Q: The target is a HicA family toxin of a type II toxin-antitoxin system.

Target sequence: MSTLTIDAGELTAAEIIDALEDGQRVVVRLEMLGGVHEVTLRHDGTTYYCDTPTTLHKHDSADEMRTCIERMGYGRD

Starting antibody Fv, with each chain numbered sequentially: VH: QITLKESGPTLVKPTQTLTLTCTVSGFSLTDYSVHWIRQPPGKALEWLGVIRDDDKIKYNAAFMSRLTITKDNSKNQVVLTMNNMDPVDTATYYCARNDKHSHPIAYWGQGTLVTVSS VL: DIQMTQSPSSLSASVGDRVTITCKASQDIKKWLAWYQQKPGKAPKLLIYDASSRQTGVPDRFSGSGYGTDFTFTISSLQPEDIATYFCQQYKGIPGTFGQGTKLEIK

Folding the sequences together gives this model.
Amino acid sequence: MSTLTIDAGELTAAEIIDALEDGQRVVVRLEMLGGVHEVTLRHDGTTYYCDTPTTLHKHDSADEMRTCIERMGYGRD
Amino acid sequence: QITLKESGPTLVKPTQTLTLTCTVSGFSLTDYSVHWIRQPPGKALEWLGVIRDDDKIKYNAAFMSRLTITKDNSKNQVVLTMNNMDPVDTATYYCARNDKHSHPIAYWGQGTLVTVSS
Amino acid sequence: DIQMTQSPSSLSASVGDRVTITCKASQDIKKWLAWYQQKPGKAPKLLIYDASSRQTGVPDRFSGSGYGTDFTFTISSLQPEDIATYFCQQYKGIPGTFGQGTKLEIK
């Protein structure tokens, strides 16, 4: 399993989903007011995960994961 | 217990340089960022800048020509220096820390009122 | 800079009333919005972060909602101790800008 590290907005949500479905782990770096926020995105074949420093979020579908990626600002608009 | 405390002069004359020290306890400056924010009497809070755990500094562009933020990790101190003070800079100055991992500012010092007057 | 426009600037309500305060951002800030309570002579206290998440120890009567540019803060049943000024702050971008505040008073 490979890890792809990107800055927020470097890839579109669709490109991130494609990477996850190819079995890659995607680490997104998001620079905000207080510093760099890192989130690990992954897919285990069934469930999409958004692993933040404080909370693990689970999504049952690519559409739900795409919505999460877009709402959180991980993808390019 | 996480605490931040601002110290320094409470009265400054116009054109002088303000130096404020934020002394922190309950956390390490190598693990968390510290912000400076001010509040002019009766007005909105203004974010001034941040010095991050990785030592990177970001300033509000409106103040960056006059503003320097430094820190000493071993002394648990963050220092704000603001040059060429003017009466409009009269405000309560706060140092503050984020909650974990770039979450919003959650821990504030009590603040110190700095009056700029002849 | 991202401007935060808060309304109303002041509000008077009775104990038990539902209170609603709004903030509007000049550009899309996703969910990166916090609400603070500030009592006279005190530093702000964080109540709500990430638009809708309640900070630890904050009573259930405080809530937040919104996404993008339009955000709402609600006190479901006003208590005497809720007299304060309330501020929003965006932390999507630098500088982290604040709303001008809403002064809340009890009738």
């Amino acid at each position: 399993m490979s890890t792809l590290t990107i800055d927020a907005g470097e890839l579109t949500a669709a490109e991130i989903i494609d990477a996850l479905e190819d079995g890659q782990r995607v680490v997104v770096r998001l620079e905000m007011l207080g510093g760099v926020h890192e989130v690990t995105l992954r897919h285990d074949g069934t469930t999409y995960y958004c692993d933040t420093p404080t909370t693990l979020h689970k999504h049952d579908s690519a559409d739900e994961m795409r919505t999460c990626i877009e709402r959180m600002g991980y993808g390019r608009d | 217990q996480i605490t931040l405390k601002e110290s320094g002069p409470t009265l400054v004359k116009p054109t002088q340089t303000l130096t404020l020290t934020c002394t922190v306890s309950g956390f390490s400056l190598t693990d968390y960022s510290v912000h400076w924010i001010r509040q002019p009497p009766g007005k909105a809070l203004e974010w001034l800048g941040v010095i991050r755990d990785d030592d990177k500094i970001k300033y509000n562009a409106a103040f960056m020509s006059r503003l320097t933020i430094t820190k000493d990790n071993s002394k648990n101190q963050v220092v704000l220096t603001m040059n060429n003070m003017d009466p409009v800079d009269t405000a309560t100055y706060y140092c503050a820390r984020n909650d974990k991992h770039s979450h919003p500012i959650a821990y504030w010092g009590q603040g110190t009122l700095v009056t700029v007057s002849s | 800079d991202i401007q935060m426009t808060q309304s109303p600037s002041s509000l008077s309500a009775s104990v038990g009333d539902r209170v609603t305060i709004t903030c509007k951002a000049s550009q899309d800030i996703k969910k990166w919005l916090a609400w603070y309570q500030q009592k006279p002579g005190k530093a702000p206290k964080l109540l709500i972060y990430d638009a809708s998440s309640r900070q630890t120890g904050v009573p259930d009567r405080f809530s937040g909602s919104g996404y993008g540019t339009d955000f709402t803060f609600t006190i479901s049943s006003l208590q005497p101790e809720d007299i304060a000024t309330y501020f929003c702050q965006q932390y999507k971008g630098i500088p982290g800008t604040f709303g001008q505040g809403t002064k809340l008073e009890i009738k």

All structures and effects on binding here are computed predictions, not measurements.

What happens with alanine in place of heavy-chain Lys100, a CDR-H3 residue with no steady target contact?

A: Predicted binding is about the same, so the starting design remains the reference, the best design so far. Alanine makes no steady contact either. Heavy-chain Asn98 takes over from heavy-chain Ser33 in hydrogen bonding to target Gly34, while heavy-chain His101 shifts from target His37 and Pro53 to Gly34. These exchanges may cancel out.

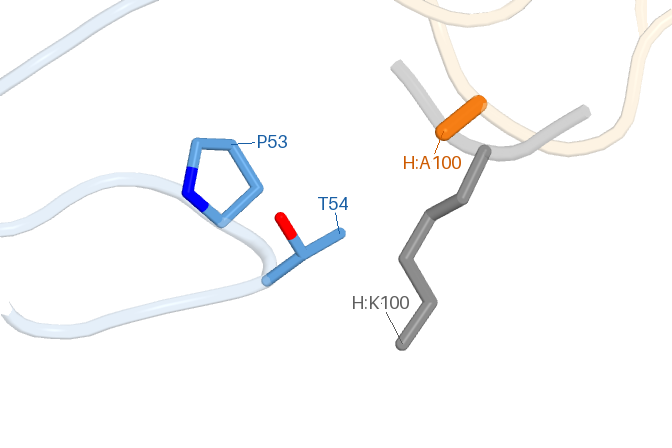
Alanine (orange) in place of heavy-chain Lys100 (gray), with target Pro53 and Thr54 (blue). These views use one predicted model apiece and draw its polar contacts as dashes; the text counts only contacts that most of the models share.

Q: In CDR-L3, light-chain Gly96 just grazes target Leu33. What does aspartate do there?

A: It is predicted to impair binding severely, and the mutant has no reliable modelled pose. A charged side chain may be hard to accommodate beside the hydrophobic leucine, where glycine needs almost no room.

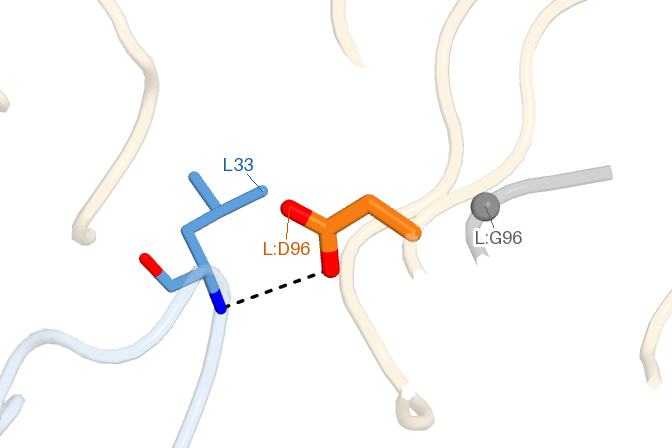
Aspartate in place of light-chain Gly96, with target Leu33.

Q: Heavy-chain Ser102 in CDR-H3 lies against target Met32, Gly34 and Gly35, hydrogen bonding to the Gly35 backbone. How does glutamine compare?

A: The calculation has no real preference. Glutamine only brushes target Met32, and light-chain Tyr67 loses its hydrogen bond to the backbone of target Glu70. The contacts do not explain why these losses are tolerated.

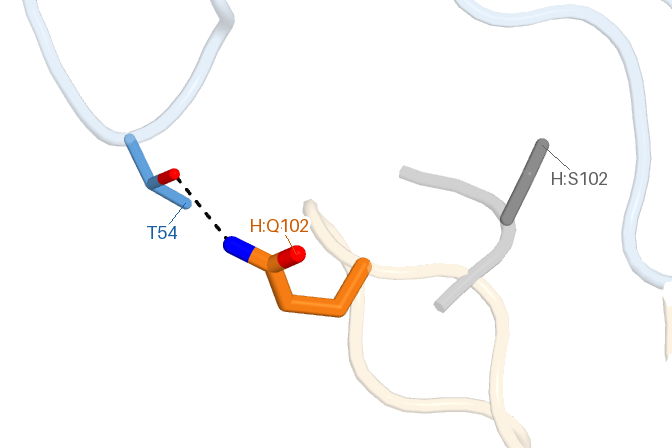
Glutamine in place of heavy-chain Ser102, with target Thr54 and the old binder overlaid on the new pose.

Q: What about asparagine in place of light-chain Tyr91? This CDR-L3 tyrosine touches target Met32 and Leu33 and shares a backbone-to-backbone hydrogen bond with Leu33.

A: Binding is predicted to hold roughly steady. Asparagine keeps both interactions with Leu33, and heavy-chain His103 picks up target Met32 and His37. That may offset the loss of heavy-chain Lys58's salt bridge to target Glu31 and some contacts of heavy-chain Ser102. The backbone bond itself needs no aromatic ring.

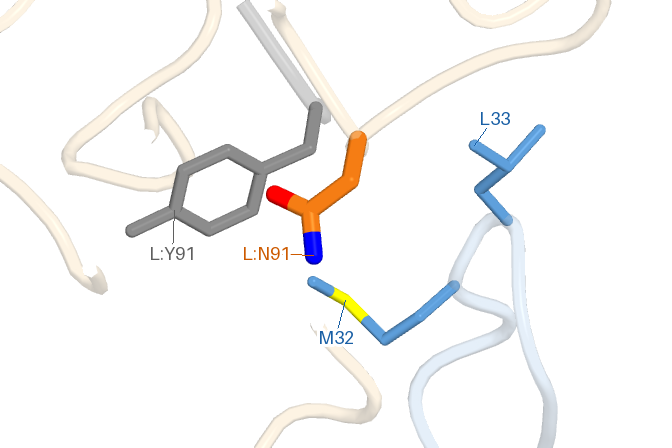
Asparagine in place of light-chain Tyr91, with target Met32 and Leu33.

Q: Light-chain Ile94, in the same loop, rests on target Leu33. What if it becomes methionine?

A: The substitution is essentially neutral in the prediction. Methionine also meets Leu33, suggesting that either hydrophobic side chain serves, while heavy-chain Ser102 trades target Gly34 for His37.

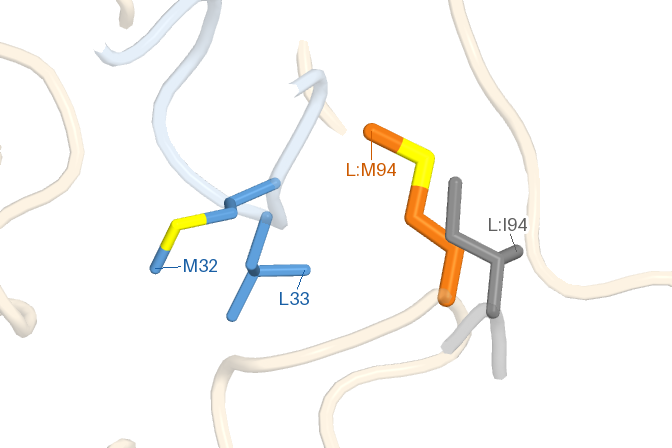
Methionine in place of light-chain Ile94, with target Met32 and Leu33.

Q: And leucine in place of heavy-chain Asn98, a CDR-H3 residue in marginal contact with target Gly34?

A: This mutant is predicted to bind more weakly. Its pose is too uncertain to describe, but leucine may suit the exposed target backbone less well than a polar amide does.

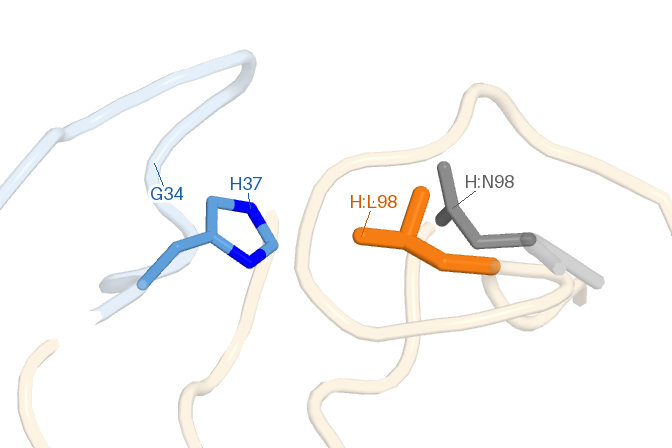
Leucine in place of heavy-chain Asn98, with target Gly34 and His37.

Q: Heavy-chain Arg52 in CDR-H2 forms a salt bridge with target Glu31 and lies against Gly35. How does serine fare?

A: Serine is disfavored by the calculation, and no dependable pose emerges. It is probably too short to reach the stretch of target that arginine covers.

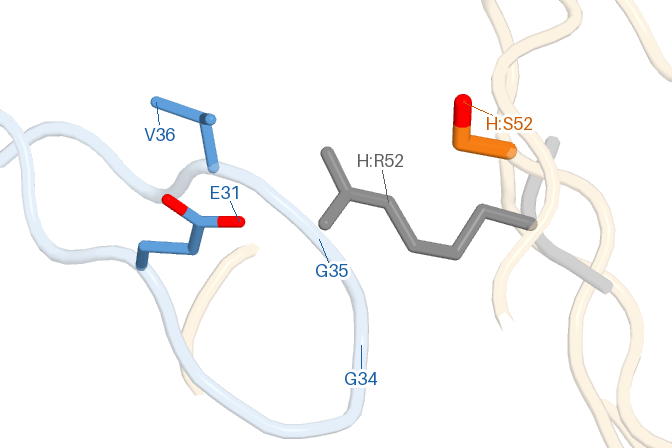
Serine in place of heavy-chain Arg52, with target Glu31, Gly34, Gly35 and Val36.

Q: In CDR-H1, heavy-chain Ser33 hydrogen bonds to the backbone of target Gly34. What follows from aspartate there?

A: A large predicted loss, without a trustworthy pose. Unlike serine, charged aspartate cannot donate a side-chain hydrogen bond, and burying it against the target backbone is likely costly. The starting design is still the reference.

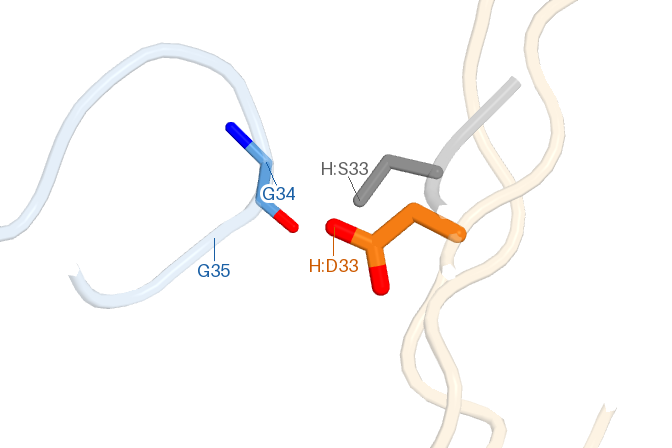
Aspartate in place of heavy-chain Ser33, with target Gly34 and Gly35.

Q: Light-chain Lys31 in CDR-L1 leans on target Met72, a helix residue. What does isoleucine do in its place?

A: It is predicted to improve binding greatly, and this mutant becomes the reference. Isoleucine keeps the Met72 contact, and neighbouring light-chain Trp32 gains a hydrogen bond to that residue's backbone. A compact hydrophobic side chain plausibly suits methionine better and settles the loop. This apparently outweighs three heavy-chain losses: the Lys58 salt bridge to target Glu31, the His101 backbone hydrogen bond to target His37, and the Ser102 contact with target Gly34.

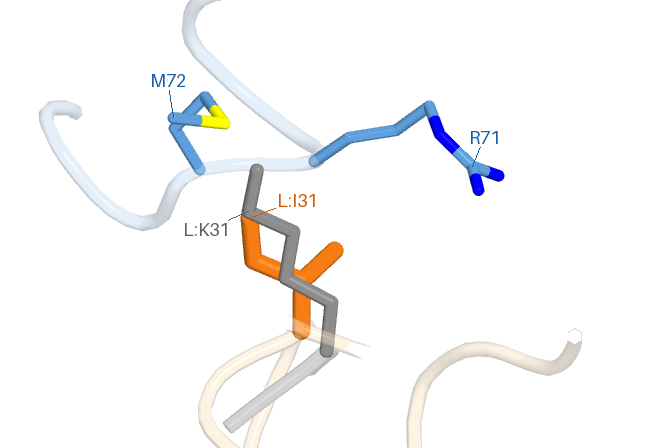
Isoleucine in place of light-chain Lys31, with target Arg71 and Met72.

Q: With that carried forward, what about leucine in place of light-chain Lys92, which skims target Glu31 and Met32 from CDR-L3?

A: The mutant is predicted to bind more tightly and becomes the reference, carrying both substitutions. Leucine reaches Leu30 on a target strand, probably supplying hydrophobic packing that lysine does not.

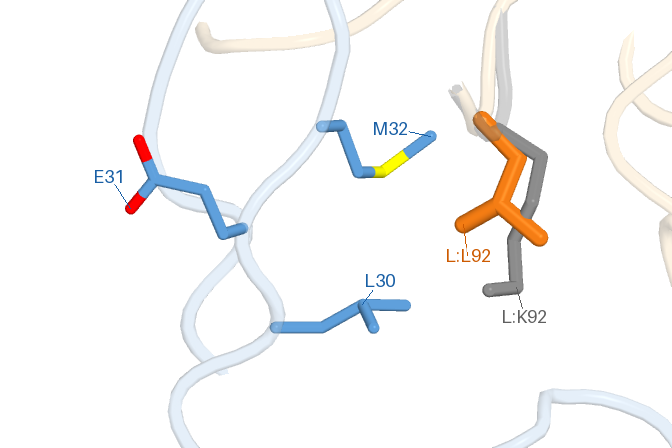
Leucine in place of light-chain Lys92, with target Leu30, Glu31 and Met32.

Q: Heavy-chain Asn98 still only grazes target Gly34. How does leucine fare there in this reference?

A: It is predicted to destabilize the complex and is not kept. Leucine sits against Gly34, but heavy-chain Ser33 loses its hydrogen bond to that glycine's backbone. The nonpolar contact seems a poor exchange for the polar one.

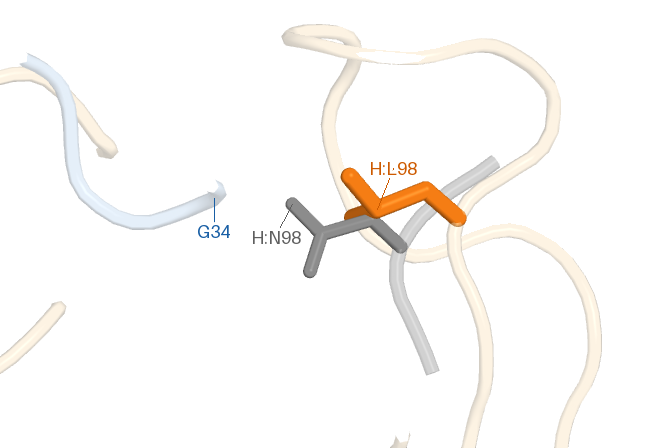
Leucine in place of heavy-chain Asn98, with target Gly34.

Q: Heavy-chain Arg52 now hydrogen bonds to the backbones of target Met32 and Leu33, besides pairing with Glu31 and touching Gly35. What if it becomes tyrosine?

A: Predicted binding hardly changes, and arginine stays. Tyrosine gives up the salt bridge but hydrogen bonds to the Leu33 backbone and covers Gly34 and Gly35. Taken with the serine mutant, this suggests that reach and backbone contact matter more here than charge.

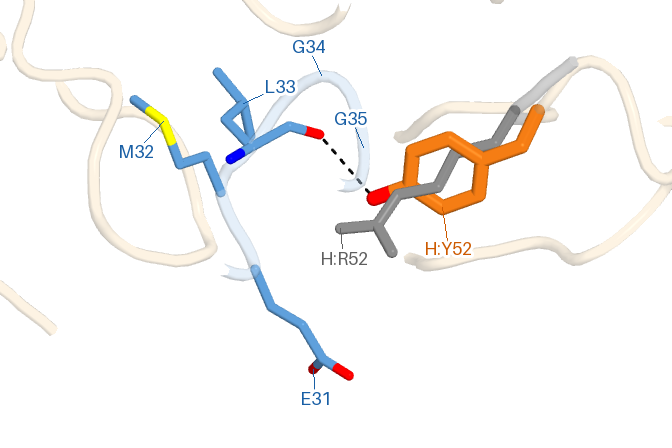
Tyrosine in place of heavy-chain Arg52, with target Glu31 through Gly35.

Q: Light-chain Trp32 in CDR-L1 touches target Leu30, Met32, His37 and Met72, and hydrogen bonds to the Met72 backbone. What is the effect of leucine?

A: The calculation strongly disfavors it and yields no reliable pose. Leucine is hydrophobic, but presumably cannot span the target's strands and helix as the indole ring does, and its side chain has no hydrogen-bond donor.

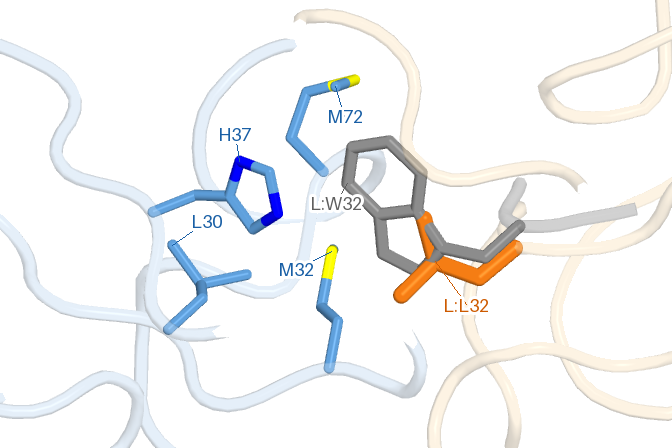
Leucine in place of light-chain Trp32, with target Leu30, Met32, His37 and Met72.

Q: How about tryptophan in place of light-chain Ile31, which now rests against target Arg71 and Met72?

A: Binding is predicted to be much weaker. Tryptophan retains only Met72, and light-chain Lys30 loses contact with target Met72 and Gly73. Light-chain Tyr67 gains a hydrogen bond to the target Arg71 backbone, and light-chain Asp28 no longer sits near the like-charged target Asp77, yet these do not compensate. The ring may be too bulky for the loop to lie close to the helix.

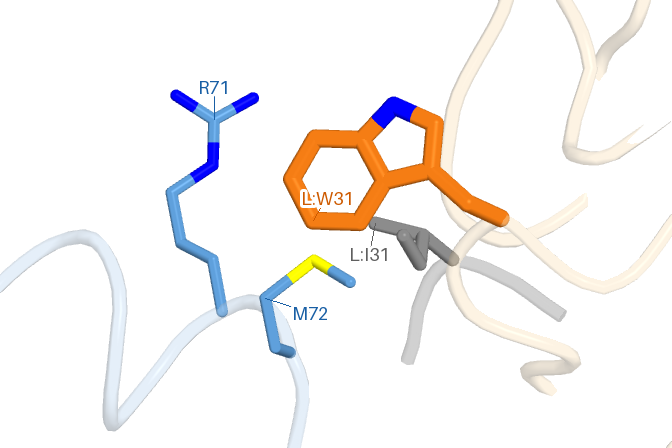
Tryptophan in place of light-chain Ile31, with target Arg71 and Met72.

Q: And tyrosine in place of the same light-chain Ile31, against target Arg71 and Met72?

A: That too brings a large predicted loss, so isoleucine stays. Tyrosine touches only Met72, and light-chain Trp32 loses its hydrogen bond to that residue, although the two aspartates again separate. Both aromatic mutants point to a site with limited room.

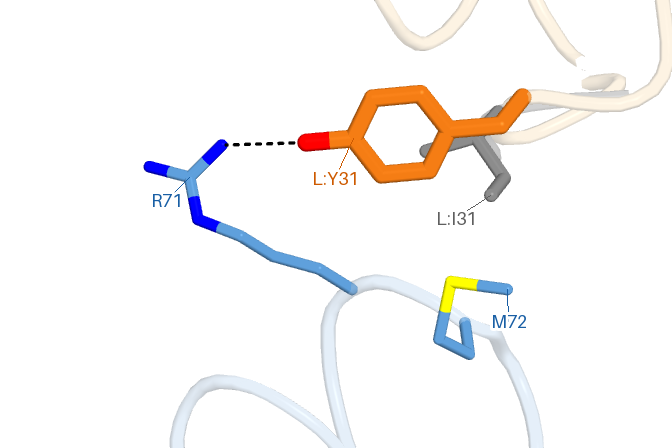
Tyrosine in place of light-chain Ile31, with target Arg71 and Met72.

Q: What does methionine do in place of light-chain Trp32, with its contacts to target Leu30, Met32, His37 and Met72?

A: It is predicted to destabilize the complex sharply, leaving the reference unchanged. The new side chain reaches only target Met32. Light-chain Leu92 also loses target Leu30, and light-chain Ile94 loses target Leu33. The broad, rigid indole thus appears to support the surrounding packing as well as its own.

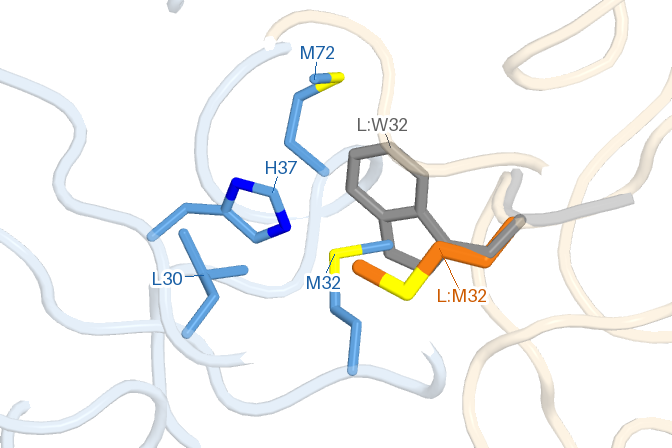
Methionine in place of light-chain Trp32, with target Leu30, Met32, His37 and Met72.

Q: Light-chain Lys30 in CDR-L1 touches target Met72 and Gly73 and forms a salt bridge with Asp77. How does tyrosine compare?

A: Tyrosine gives a predicted gain and joins the reference. The salt bridge goes, but the new residue lies across target Arg71, Met72 and Gly73, and light-chain Ile31 gains a backbone-to-backbone hydrogen bond with Arg71. Covering the end of the helix is probably worth more than the charge pair.

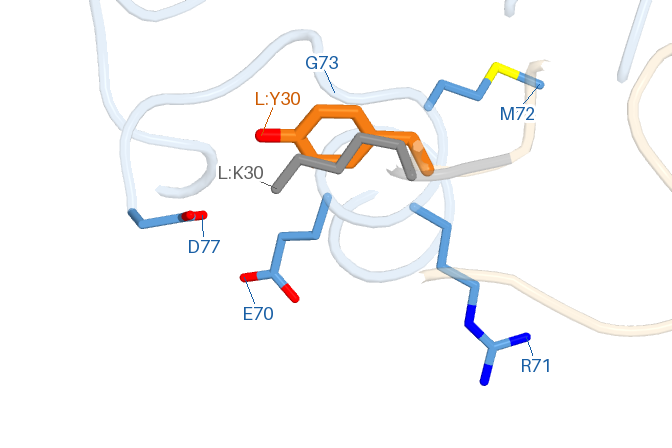
Tyrosine in place of light-chain Lys30, with target Glu70, Arg71, Met72, Gly73 and Asp77.

Q: Which design ranks highest overall?

A: The one with tyrosine in place of Lys30, isoleucine in place of Lys31 and leucine in place of Lys92, all in the light chain. It is predicted to bind far more tightly than the starting design, and its interface is modelled with confidence.

Its sequence: VH: QITLKESGPTLVKPTQTLTLTCTVSGFSLTDYSVHWIRQPPGKALEWLGVIRDDDKIKYNAAFMSRLTITKDNSKNQVVLTMNNMDPVDTATYYCARNDKHSHPIAYWGQGTLVTVSS VL: DIQMTQSPSSLSASVGDRVTITCKASQDIYIWLAWYQQKPGKAPKLLIYDASSRQTGVPDRFSGSGYGTDFTFTISSLQPEDIATYFCQQYLGIPGTFGQGTKLEIK

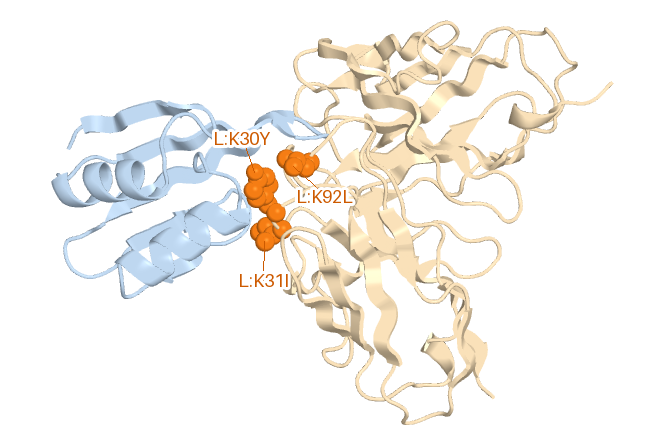
The whole final complex, with the target in pale blue, the binder in pale orange and the side chains that differ from the start as orange spheres.

Q: What does this target want from a binder?

A: The predictions favor close, largely hydrophobic packing over target Leu30, Met32 and the helix end around Met72. Light-chain Trp32 is central, bridging strands and helix in a way that neither leucine nor methionine matches. Around it, they favor an aromatic ring at light-chain position 30 and compact aliphatic side chains at light-chain positions 31 and 92, each over lysine.

Along target Glu31 to Gly35, they favor hydrogen bonds to the backbone, made by a small uncharged donor at heavy-chain position 33, a long side chain such as arginine or tyrosine at heavy-chain position 52, and the backbone of light-chain residue 91. Heavy-chain His35 and Trp47 contact target Leu33, though no mutant tests them. Heavy-chain positions 100 and 102 and light-chain positions 91 and 94 each tolerate the one substitution examined.

The predictions argue against aspartate at light-chain position 96 or heavy-chain position 33, leucine in place of the polar heavy-chain Asn98, a short side chain at heavy-chain position 52, and bulky rings at light-chain position 31.